The site on this target sets a mixed chemical problem: exposed aromatic and aliphatic side chains lie among several acidic ones. A binder has to cover the greasy patch while giving the carboxylates suitable partners. The target was a DUF3630 domain-containing protein from Veronia, possibly shown as a single domain, and the binder was an antibody Fv. All structures and all effects on binding described here were computed; none was measured.

Target sequence: MRIYLLAELTLLPYNPDSGRLILTTSALDFDSAESIATSFFDLIGATVKDSQQDADLLSWLLDFEGCPLMARAEHYSASLWLETMGDSGQEELLFLSQWLPSQMGIKIACF

Starting heavy and light chains: VH: EVQLVESGGGLIQPGGSLRLSCAASGFTFSSIWMSWVRQAPGKGLEWVSVISDGGNTNYADSVKGRFTISRDNSKNTLYLQMSSLRAEDTAVYYCARYKLRKFDYWGQGTMVTVSS VL: DIQMTQSPFTLSASVGDRVTITCRASQSIGILLNWYQQKPGKAPKLLIYAASLLQSGVPSRFSGSESGTDFTLTISSLQPEDFATYYCQQGFRFPLTFGQGTKVEIK

Backbone model:
Amino acid sequence: MRIYLLAELTLLPYNPDSGRLILTTSALDFDSAESIATSFFDLIGATVKDSQQDADLLSWLLDFEGCPLMARAEHYSASLWLETMGDSGQEELLFLSQWLPSQMGIKIACF
Amino acid sequence: EVQLVESGGGLIQPGGSLRLSCAASGFTFSSIWMSWVRQAPGKGLEWVSVISDGGNTNYADSVKGRFTISRDNSKNTLYLQMSSLRAEDTAVYYCARYKLRKFDYWGQGTMVTVSS
Amino acid sequence: DIQMTQSPFTLSASVGDRVTITCRASQSIGILLNWYQQKPGKAPKLLIYAASLLQSGVPSRFSGSESGTDFTLTISSLQPEDFATYYCQQGFRFPLTFGQGTKVEIK
């Protein structure tokens, strides 16, 4: 079954030391943030365990292949990103940084 | 540390049935996909079956309809129920974790011999 | 089904040599190609995943690369413990498939 993103996402260069995998799209605003994020979670096969909104920041606790990850979206910066939690998630983000460029609807930022 | 220990192998006649078990420890078993991979004596590796964390399954064509993969998350145990066994099913059967599209940890295997 | 074709079937090399093993997929698999090492009587051990990522605990002399459907495992300086059979495997689509293996023999 093919999973479609609701908007084209631009993957920023990934620094393994940062613990953050960042995507941007001009399509992300207050009304679209949750649906764009959940389409991205479906693309990577992550399950949402919990969600929360703190002012202009949306947060999701994800289970990705047995690993807890935090996802966040901020509509003012049009950004969606995954963060490591504690000591885990580095392998998962590194894998995603290599795999996502091959997926339909993912562009690579040039720098 | 991640450990996978297979058991249940042995000598069986063609047409017979056998159930393999794989005891898992050192990780959250219920959140991880698990797989069986086999290797006939002197031959290469052949994927057999996979089961997702949610219980969805997939099988190699060579075993479809004869083998059933299952899991019991309360016992941290993976199973392979084999029936209608054939000589070409003779192999070492490995239990493996399937994560990030790779088999990152393997057990030491259990030998199944199908012979008259 | 996606066929994985390894070459060579067998190679002989000396300690310190640079060793290259290749694997070709019959159709596009993106970067979802893994490399395993197997020693006689032992289970396979993952070395490389996602074509180029080194599994934790694997020596840095192992590396992987890809071009289209051609994948390469390189051992930069062969060590005595690297005597083994190496398998590639695609993780792109079921049925998951392995190459036939490459036996590396130390001279």

Numbering runs sequentially along each chain. In the starting model, heavy-chain Leu100 sat against target Phe64, Glu65, Glu91, Glu92 and Phe95, and its backbone hydrogen-bonded to Glu65. Heavy-chain Lys99 and Lys102 formed salt bridges with target Glu92 and Glu91. Light-chain Ile31, Leu32, Tyr49, Ala50 and Leu53 covered the target's Leu94, Phe95, Gln98 and Trp99 and the side of Glu91. This design was the first template.

## Trial 1: light-chain Leu32Ile

Variant light-chain Leu32Ile was annotated, by prediction, as affinity-lowering, so the template stayed as it was. In CDR-L1, Leu32 had touched both target Phe95 and Trp99; Ile32 kept only Phe95. The branched side chain probably matched the two aromatic rings less well.

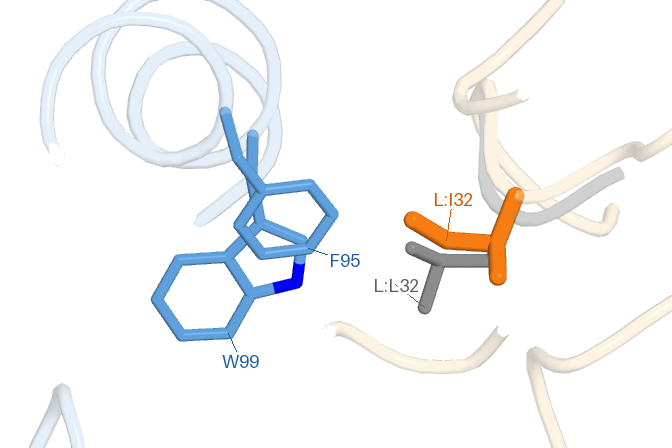
Light-chain Leu32Ile near target Phe95 and Trp99, with the old side chain gray, the new one orange and the target residues blue. The close-ups each come from a single predicted structure, whose polar contacts are dashed; the discussion ignores those that don't recur across predictions.

## Trial 2: heavy-chain Arg101Lys

Given heavy-chain Arg101Lys, the model would expect binding that is improved, and the mutant became the template. Arg101, in CDR-H3, had made only marginal contact with target Phe95, whereas Lys101 lay against both Phe95 and Trp99. Lysine's long hydrocarbon stretch may suit these aromatics. Neighboring Leu100 lost its side-chain contact with Glu65 but kept the backbone hydrogen bond.

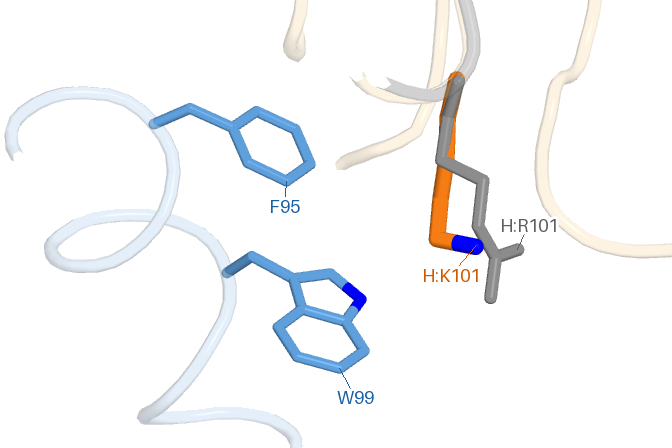
Heavy-chain Arg101Lys near target Phe95 and Trp99.

## Trial 3: light-chain Tyr49Trp

For this binder, light-chain Tyr49Trp was predicted to hinder binding, and the template was retained. Trp49, a framework residue, still met target Glu91 and Phe95 as Tyr49 had. The losses were elsewhere: heavy-chain Lys101 left Phe95, light-chain Leu32 left Trp99, and heavy-chain Lys99 exchanged its hydrogen bond to the Glu65 backbone for an added salt bridge with Glu91. The bulkier tryptophan may have disturbed its neighbors.

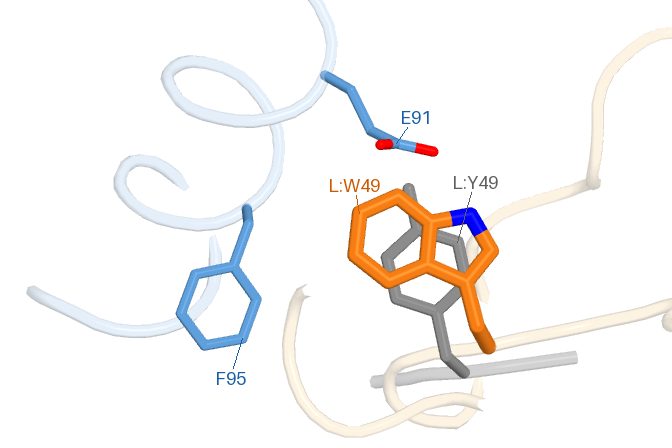
Light-chain Tyr49Trp near target Glu91 and Phe95.

## Trial 4: heavy-chain Ser31Thr and Ile32Arg, light-chain Leu53Trp

The variant combining heavy-chain Ser31Thr and Ile32Arg with light-chain Leu53Trp was annotated as strongly affinity-lowering in the predictions; the template did not change. Ser31 and Ile32, in CDR-H1, had only grazed the target around Glu65 and Gly66, while Leu53, in CDR-L2, had covered Leu94 and Gln98. The mutant had no reliable modelled placement, so its contacts cannot be read, nor can the blame be divided among the three mutations.

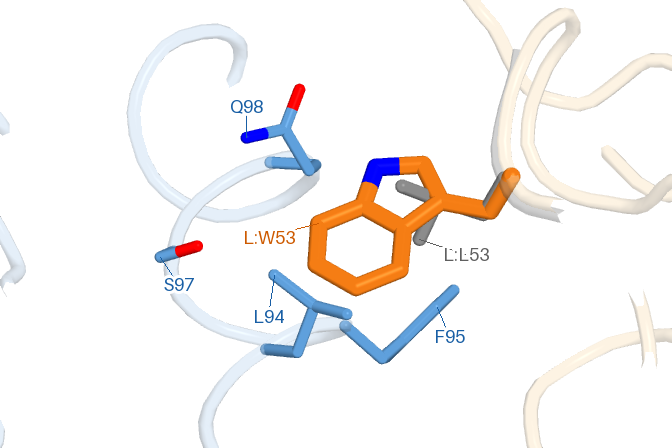
Light-chain Leu53Trp, laid onto the earlier design's pose, near target Leu94, Phe95, Ser97 and Gln98.

## Trial 5: heavy-chain Leu100Gln

Given heavy-chain Leu100Gln, the model would expect binding that is greatly diminished, and the template stood. Leu100 had rested on target Phe64, Glu91, Glu92 and Phe95, with its backbone bonded to Glu65. No trustworthy pose came out for Gln100. A likely reason is that a polar amide is a poor substitute for leucine between two phenylalanines.

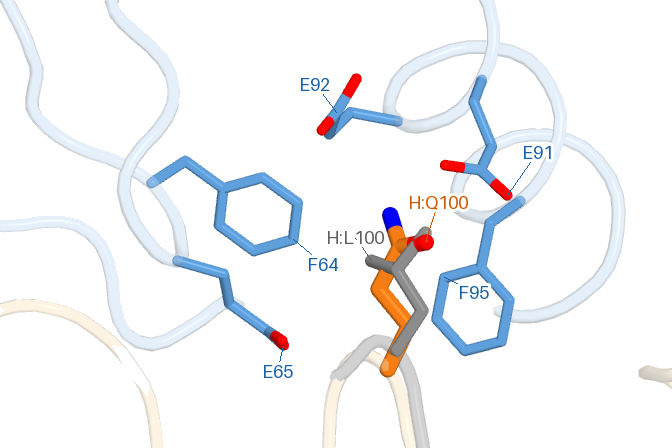
Heavy-chain Leu100Gln, laid onto the earlier design's pose, near target Phe64, Glu65, Glu91, Glu92 and Phe95.

## Trial 6: heavy-chain Lys101Val

For this binder, heavy-chain Lys101Val was predicted to hinder binding severely, and Lys101 remained in the template. That lysine had lain along target Phe95 and Trp99; the valine mutant could not be placed with confidence. Valine is nonpolar but short and uncharged, so it probably could not replace lysine's reach or its charge near an acidic surface.

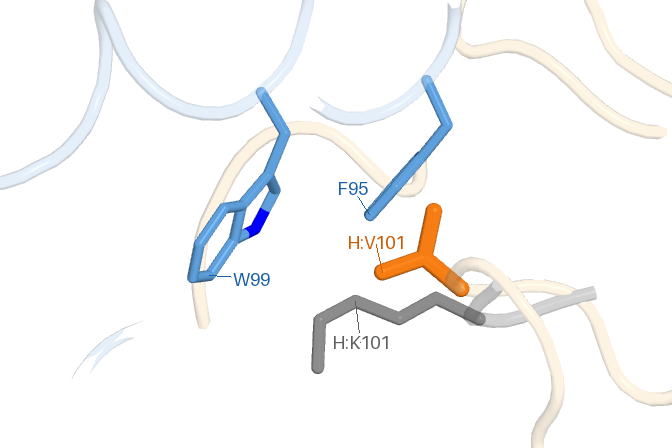
Heavy-chain Lys101Val near target Phe95 and Trp99.

## Trial 7: heavy-chain Leu100Thr

Variant heavy-chain Leu100Thr was annotated as strongly affinity-lowering, again by prediction, and was not carried forward. Thr100 still reached target Phe64 and Phe95 and kept the backbone hydrogen bond to Glu65, but it lost Leu100's contacts with Glu91 and Glu92. Heavy-chain Lys99 gained contact with Glu65. The smaller, more polar side chain presumably filled the site less well.

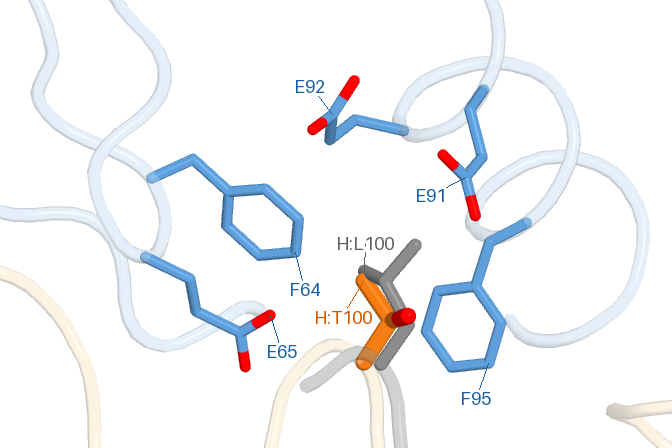
Heavy-chain Leu100Thr near target Phe64, Glu65, Glu91, Glu92 and Phe95.

## Trial 8: heavy-chain Leu100Phe and Lys101Tyr, light-chain Ile31Val

Given heavy-chain Leu100Phe and Lys101Tyr together with light-chain Ile31Val, the model would expect binding that is much diminished; the template was kept. Leu100 and Lys101 had between them covered target Phe64, Phe95 and Trp99, and Ile31 had touched Gln98. None of the replacements had a dependable position. Added aromatic bulk may have been hard to fit, but the mutations were not separated.

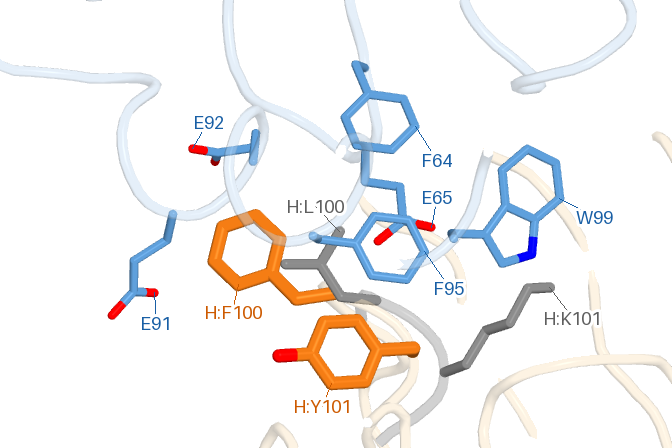
Heavy-chain Leu100Phe and Lys101Tyr near target Phe64, Glu65, Glu91, Glu92, Phe95 and Trp99.

## Trial 9: heavy-chain Lys99Pro and Leu100Gly, light-chain Leu53Trp

For this binder, heavy-chain Lys99Pro and Leu100Gly with light-chain Leu53Trp were jointly predicted to hinder binding severely, leaving the template in place. Lys99 had paired with target Glu92 and hydrogen-bonded to the Glu65 backbone. Proline cannot supply that charge, and glycine has no side chain to replace leucine's, which may account for much of the loss. The mutant's pose was too uncertain to show more, and Leu53Trp may have contributed.

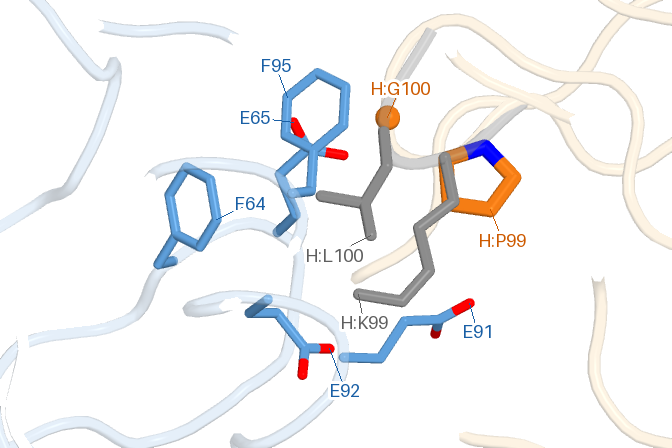
Heavy-chain Lys99Pro and Leu100Gly, laid onto the earlier design's pose, near target Phe64, Glu65, Glu91, Glu92 and Phe95.

## Trial 10: heavy-chain Gly54Arg, light-chain Gln55Arg and Gly91Ser

The variant joining heavy-chain Gly54Arg to light-chain Gln55Arg and Gly91Ser was annotated as affinity-enhancing, a predicted gain that made it the new template. Gly54, in CDR-H2, had touched nothing steadily; Arg54 hydrogen-bonded to target Thr47. Heavy-chain Ser31 also gained a hydrogen bond to Asp63. Neither new light-chain residue held a steady contact. The polar reach of Arg54 is a plausible contributor, but no mutation was tested alone.

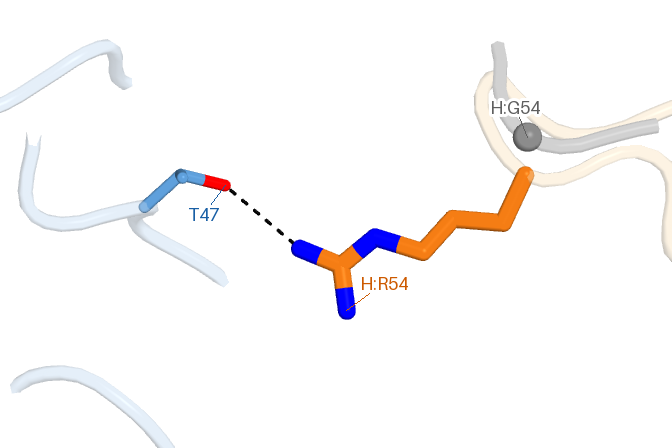
Heavy-chain Gly54Arg near target Thr47.

## Trial 11: heavy-chain Leu100Ile

Given heavy-chain Leu100Ile, the model would expect binding that is diminished, so Leu100 stayed in the template. Ile100 kept every contact of its predecessor, including the backbone hydrogen bond to target Glu65. The one recorded loss was light-chain Tyr49's hydrogen bond to Glu91. Isoleucine is as greasy as leucine, so its different branching may matter here.

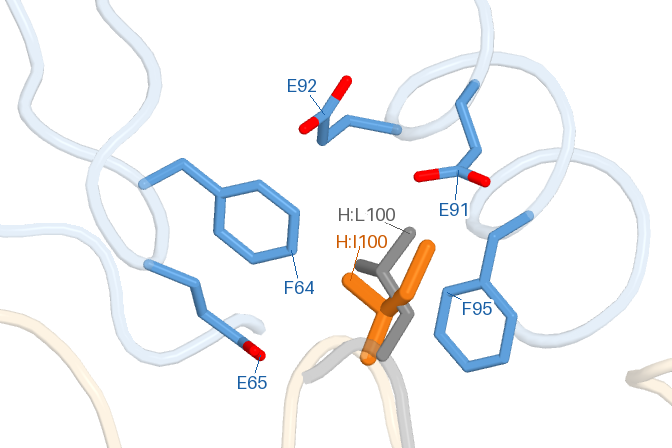
Heavy-chain Leu100Ile near target Phe64, Glu65, Glu91, Glu92 and Phe95.

## Trial 12: heavy-chain Leu100Arg

For this binder, heavy-chain Leu100Arg was predicted to hinder binding severely, and the template was unchanged. Arginine might seem attractive beside target Glu91 and Glu92, yet no credible pose was found. Leu100 also lay against Phe64 and Phe95, and a charged side chain was probably a poor match for that greasy part of the site.

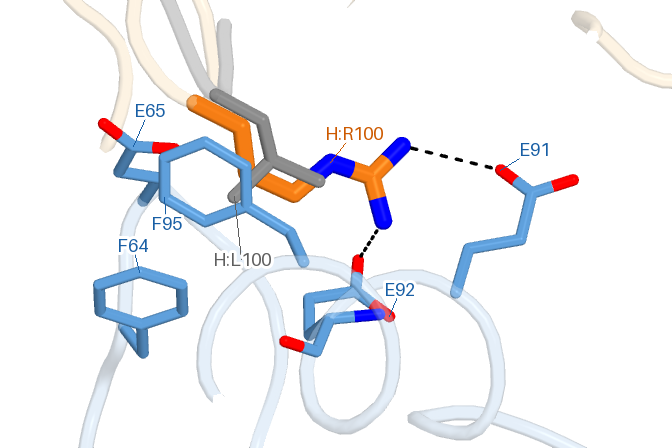
Heavy-chain Leu100Arg near target Phe64, Glu65, Glu91, Glu92 and Phe95.

## Trial 13: light-chain Ile31Ala

Variant light-chain Ile31Ala was annotated as affinity-lowering in the computed comparison, and Ile31 was retained. In CDR-L1, Ile31 had rested against target Gln98; Ala31 made only a faint contact there. The smaller side chain likely left part of the surface uncovered.

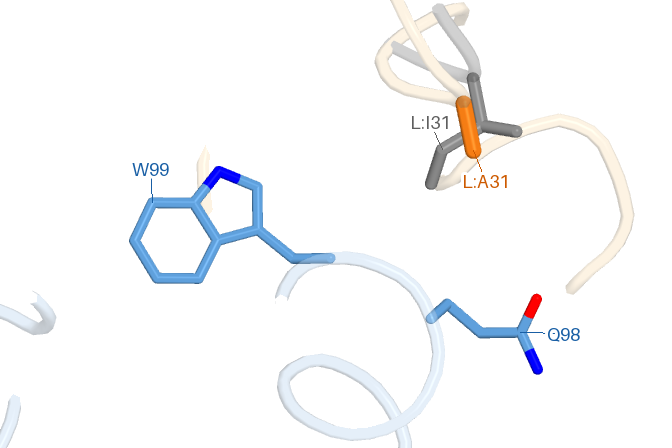
Light-chain Ile31Ala near target Gln98 and Trp99.

## Trial 14: heavy-chain Arg54Gly, Lys99Gly and Asp104Ser, light-chain Leu32Phe

Given heavy-chain Arg54Gly, Lys99Gly and Asp104Ser with light-chain Leu32Phe, the model would expect binding that is greatly diminished; the template held. Arg54's bond to target Thr47 vanished, as did Lys99's salt bridge with Glu92 and its hydrogen bond to the Glu65 backbone. Phe32 met Trp99 but no longer Phe95. Losing two positive side chains near an acidic site fits the result, though the shares remain unknown.

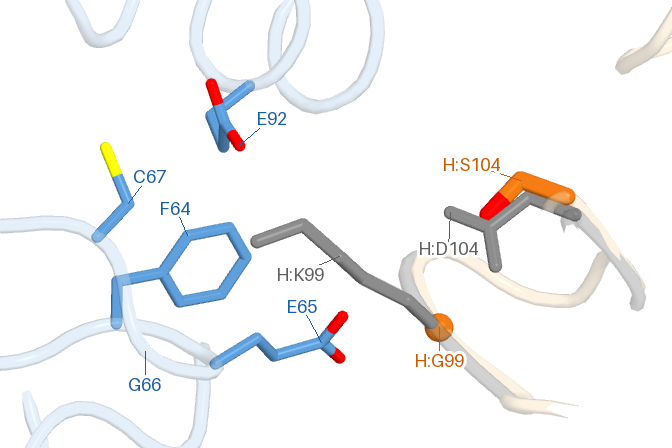
Heavy-chain Lys99Gly and Asp104Ser near target Phe64, Glu65, Gly66, Cys67 and Glu92.

## Trial 15: heavy-chain Asn58Tyr, Tyr98Phe and Lys102Ala, light-chain Arg93Asp

For this binder, heavy-chain Asn58Tyr, Tyr98Phe and Lys102Ala with light-chain Arg93Asp were together predicted to help binding, and all four entered the template. Lys102 gave up its salt bridge with target Glu91, while heavy-chain Lys99 gained contact with Glu65. The other three positions had no steady target contact before or after. These contacts do not explain the gain.

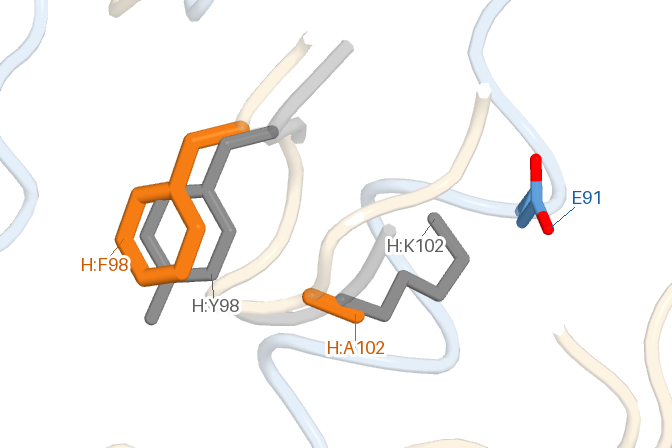
Heavy-chain Tyr98Phe and Lys102Ala near target Glu91.

## Trial 16: heavy-chain Tyr58Asn

Variant heavy-chain Tyr58Asn was annotated as affinity-preserving, with predicted binding about the same, and the template kept Tyr58. Neither residue, in CDR-H2, touched the target steadily, which fits the small effect. Tyr58 therefore probably added little to the preceding gain.

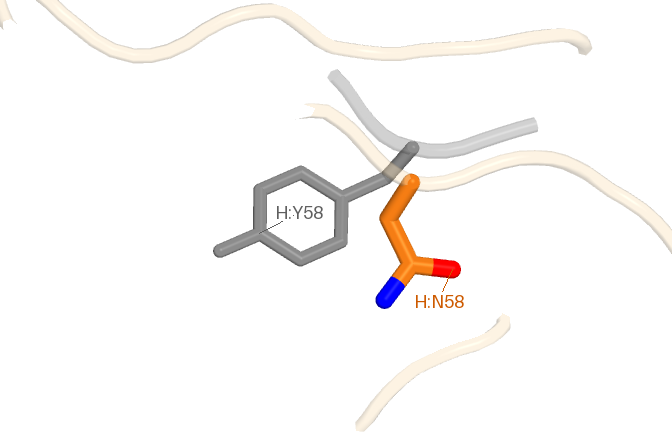
Heavy-chain Tyr58Asn, with no target residue close enough to be drawn.

## Trial 17: heavy-chain Ile32Arg and Lys101Ser, light-chain Leu53Tyr

Given heavy-chain Ile32Arg and Lys101Ser with light-chain Leu53Tyr, the model would expect binding that is greatly diminished, so the template remained. Ile32 had been touching target Glu65, Lys101 had covered Phe95 and Trp99, and Leu53 had met Leu94 and Gln98. The mutant's placement was unreliable. Short, uncharged serine probably could not do lysine's job, but the other two mutations may also have cost binding.

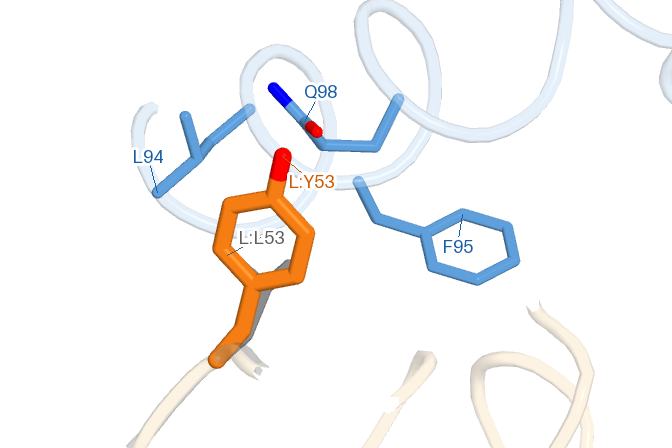
Light-chain Leu53Tyr, laid onto the earlier design's pose, near target Leu94, Phe95 and Gln98.

## Trial 18: heavy-chain Leu100Pro, light-chain Ile31Tyr, Tyr49Ile and Leu53Lys

For this binder, heavy-chain Leu100Pro with light-chain Ile31Tyr, Tyr49Ile and Leu53Lys was predicted to hinder binding severely, and the template was not replaced. All four positions had contacted the target, Tyr49 also through a hydrogen bond to Glu91. No dependable pose remained. Isoleucine cannot make that side-chain hydrogen bond, one possible factor among four.

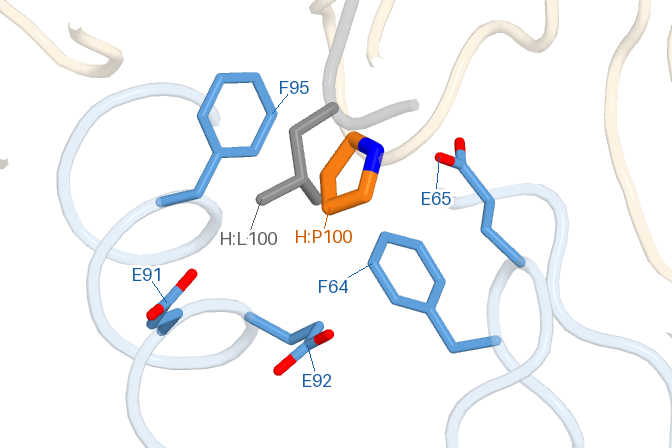
Heavy-chain Leu100Pro near target Phe64, Glu65, Glu91, Glu92 and Phe95.

## What this target wants from a binder

The best design overall was the mutant from Trial 15, predicted to bind far better than the starting Fv.

Final heavy and light chains: VH: EVQLVESGGGLIQPGGSLRLSCAASGFTFSSIWMSWVRQAPGKGLEWVSVISDRGNTYYADSVKGRFTISRDNSKNTLYLQMSSLRAEDTAVYYCARFKLKAFDYWGQGTMVTVSS VL: DIQMTQSPFTLSASVGDRVTITCRASQSIGILLNWYQQKPGKAPKLLIYAASLLRSGVPSRFSGSESGTDFTLTISSLQPEDFATYYCQQSFDFPLTFGQGTKVEIK

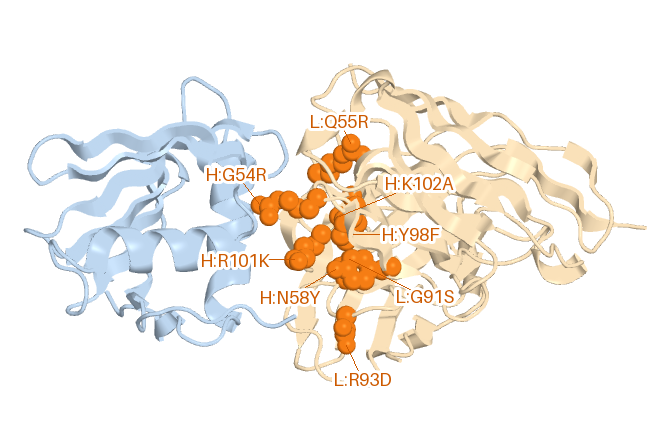
The whole final complex, with the target pale blue, the binder pale orange and the side chains that differ from the start shown as orange spheres.

The predictions favored leucine at heavy-chain 100, against target Phe64 and Phe95 and beside Glu91 and Glu92. Glutamine, threonine, arginine and even isoleucine each fared worse there alone. At heavy-chain 101 they favored lysine, long and positively charged, along Phe95 and Trp99; arginine was weaker and valine far weaker.

On the light chain, they favored isoleucine at 31 over alanine, leucine at 32 over isoleucine, and tyrosine at 49 over tryptophan. Leu53 is best kept for now, since its replacements failed only in combinations.

Lys99 appeared valuable for its links to Glu65 and Glu92, and Arg54 for reaching Thr47, but both inferences rest on grouped mutations. Not every salt bridge seemed essential: Lys102 was lost within a favorable group. The predictions advise against polar or shortened side chains at the greasy center, and against assuming that more positive charge or more aromatic bulk will help.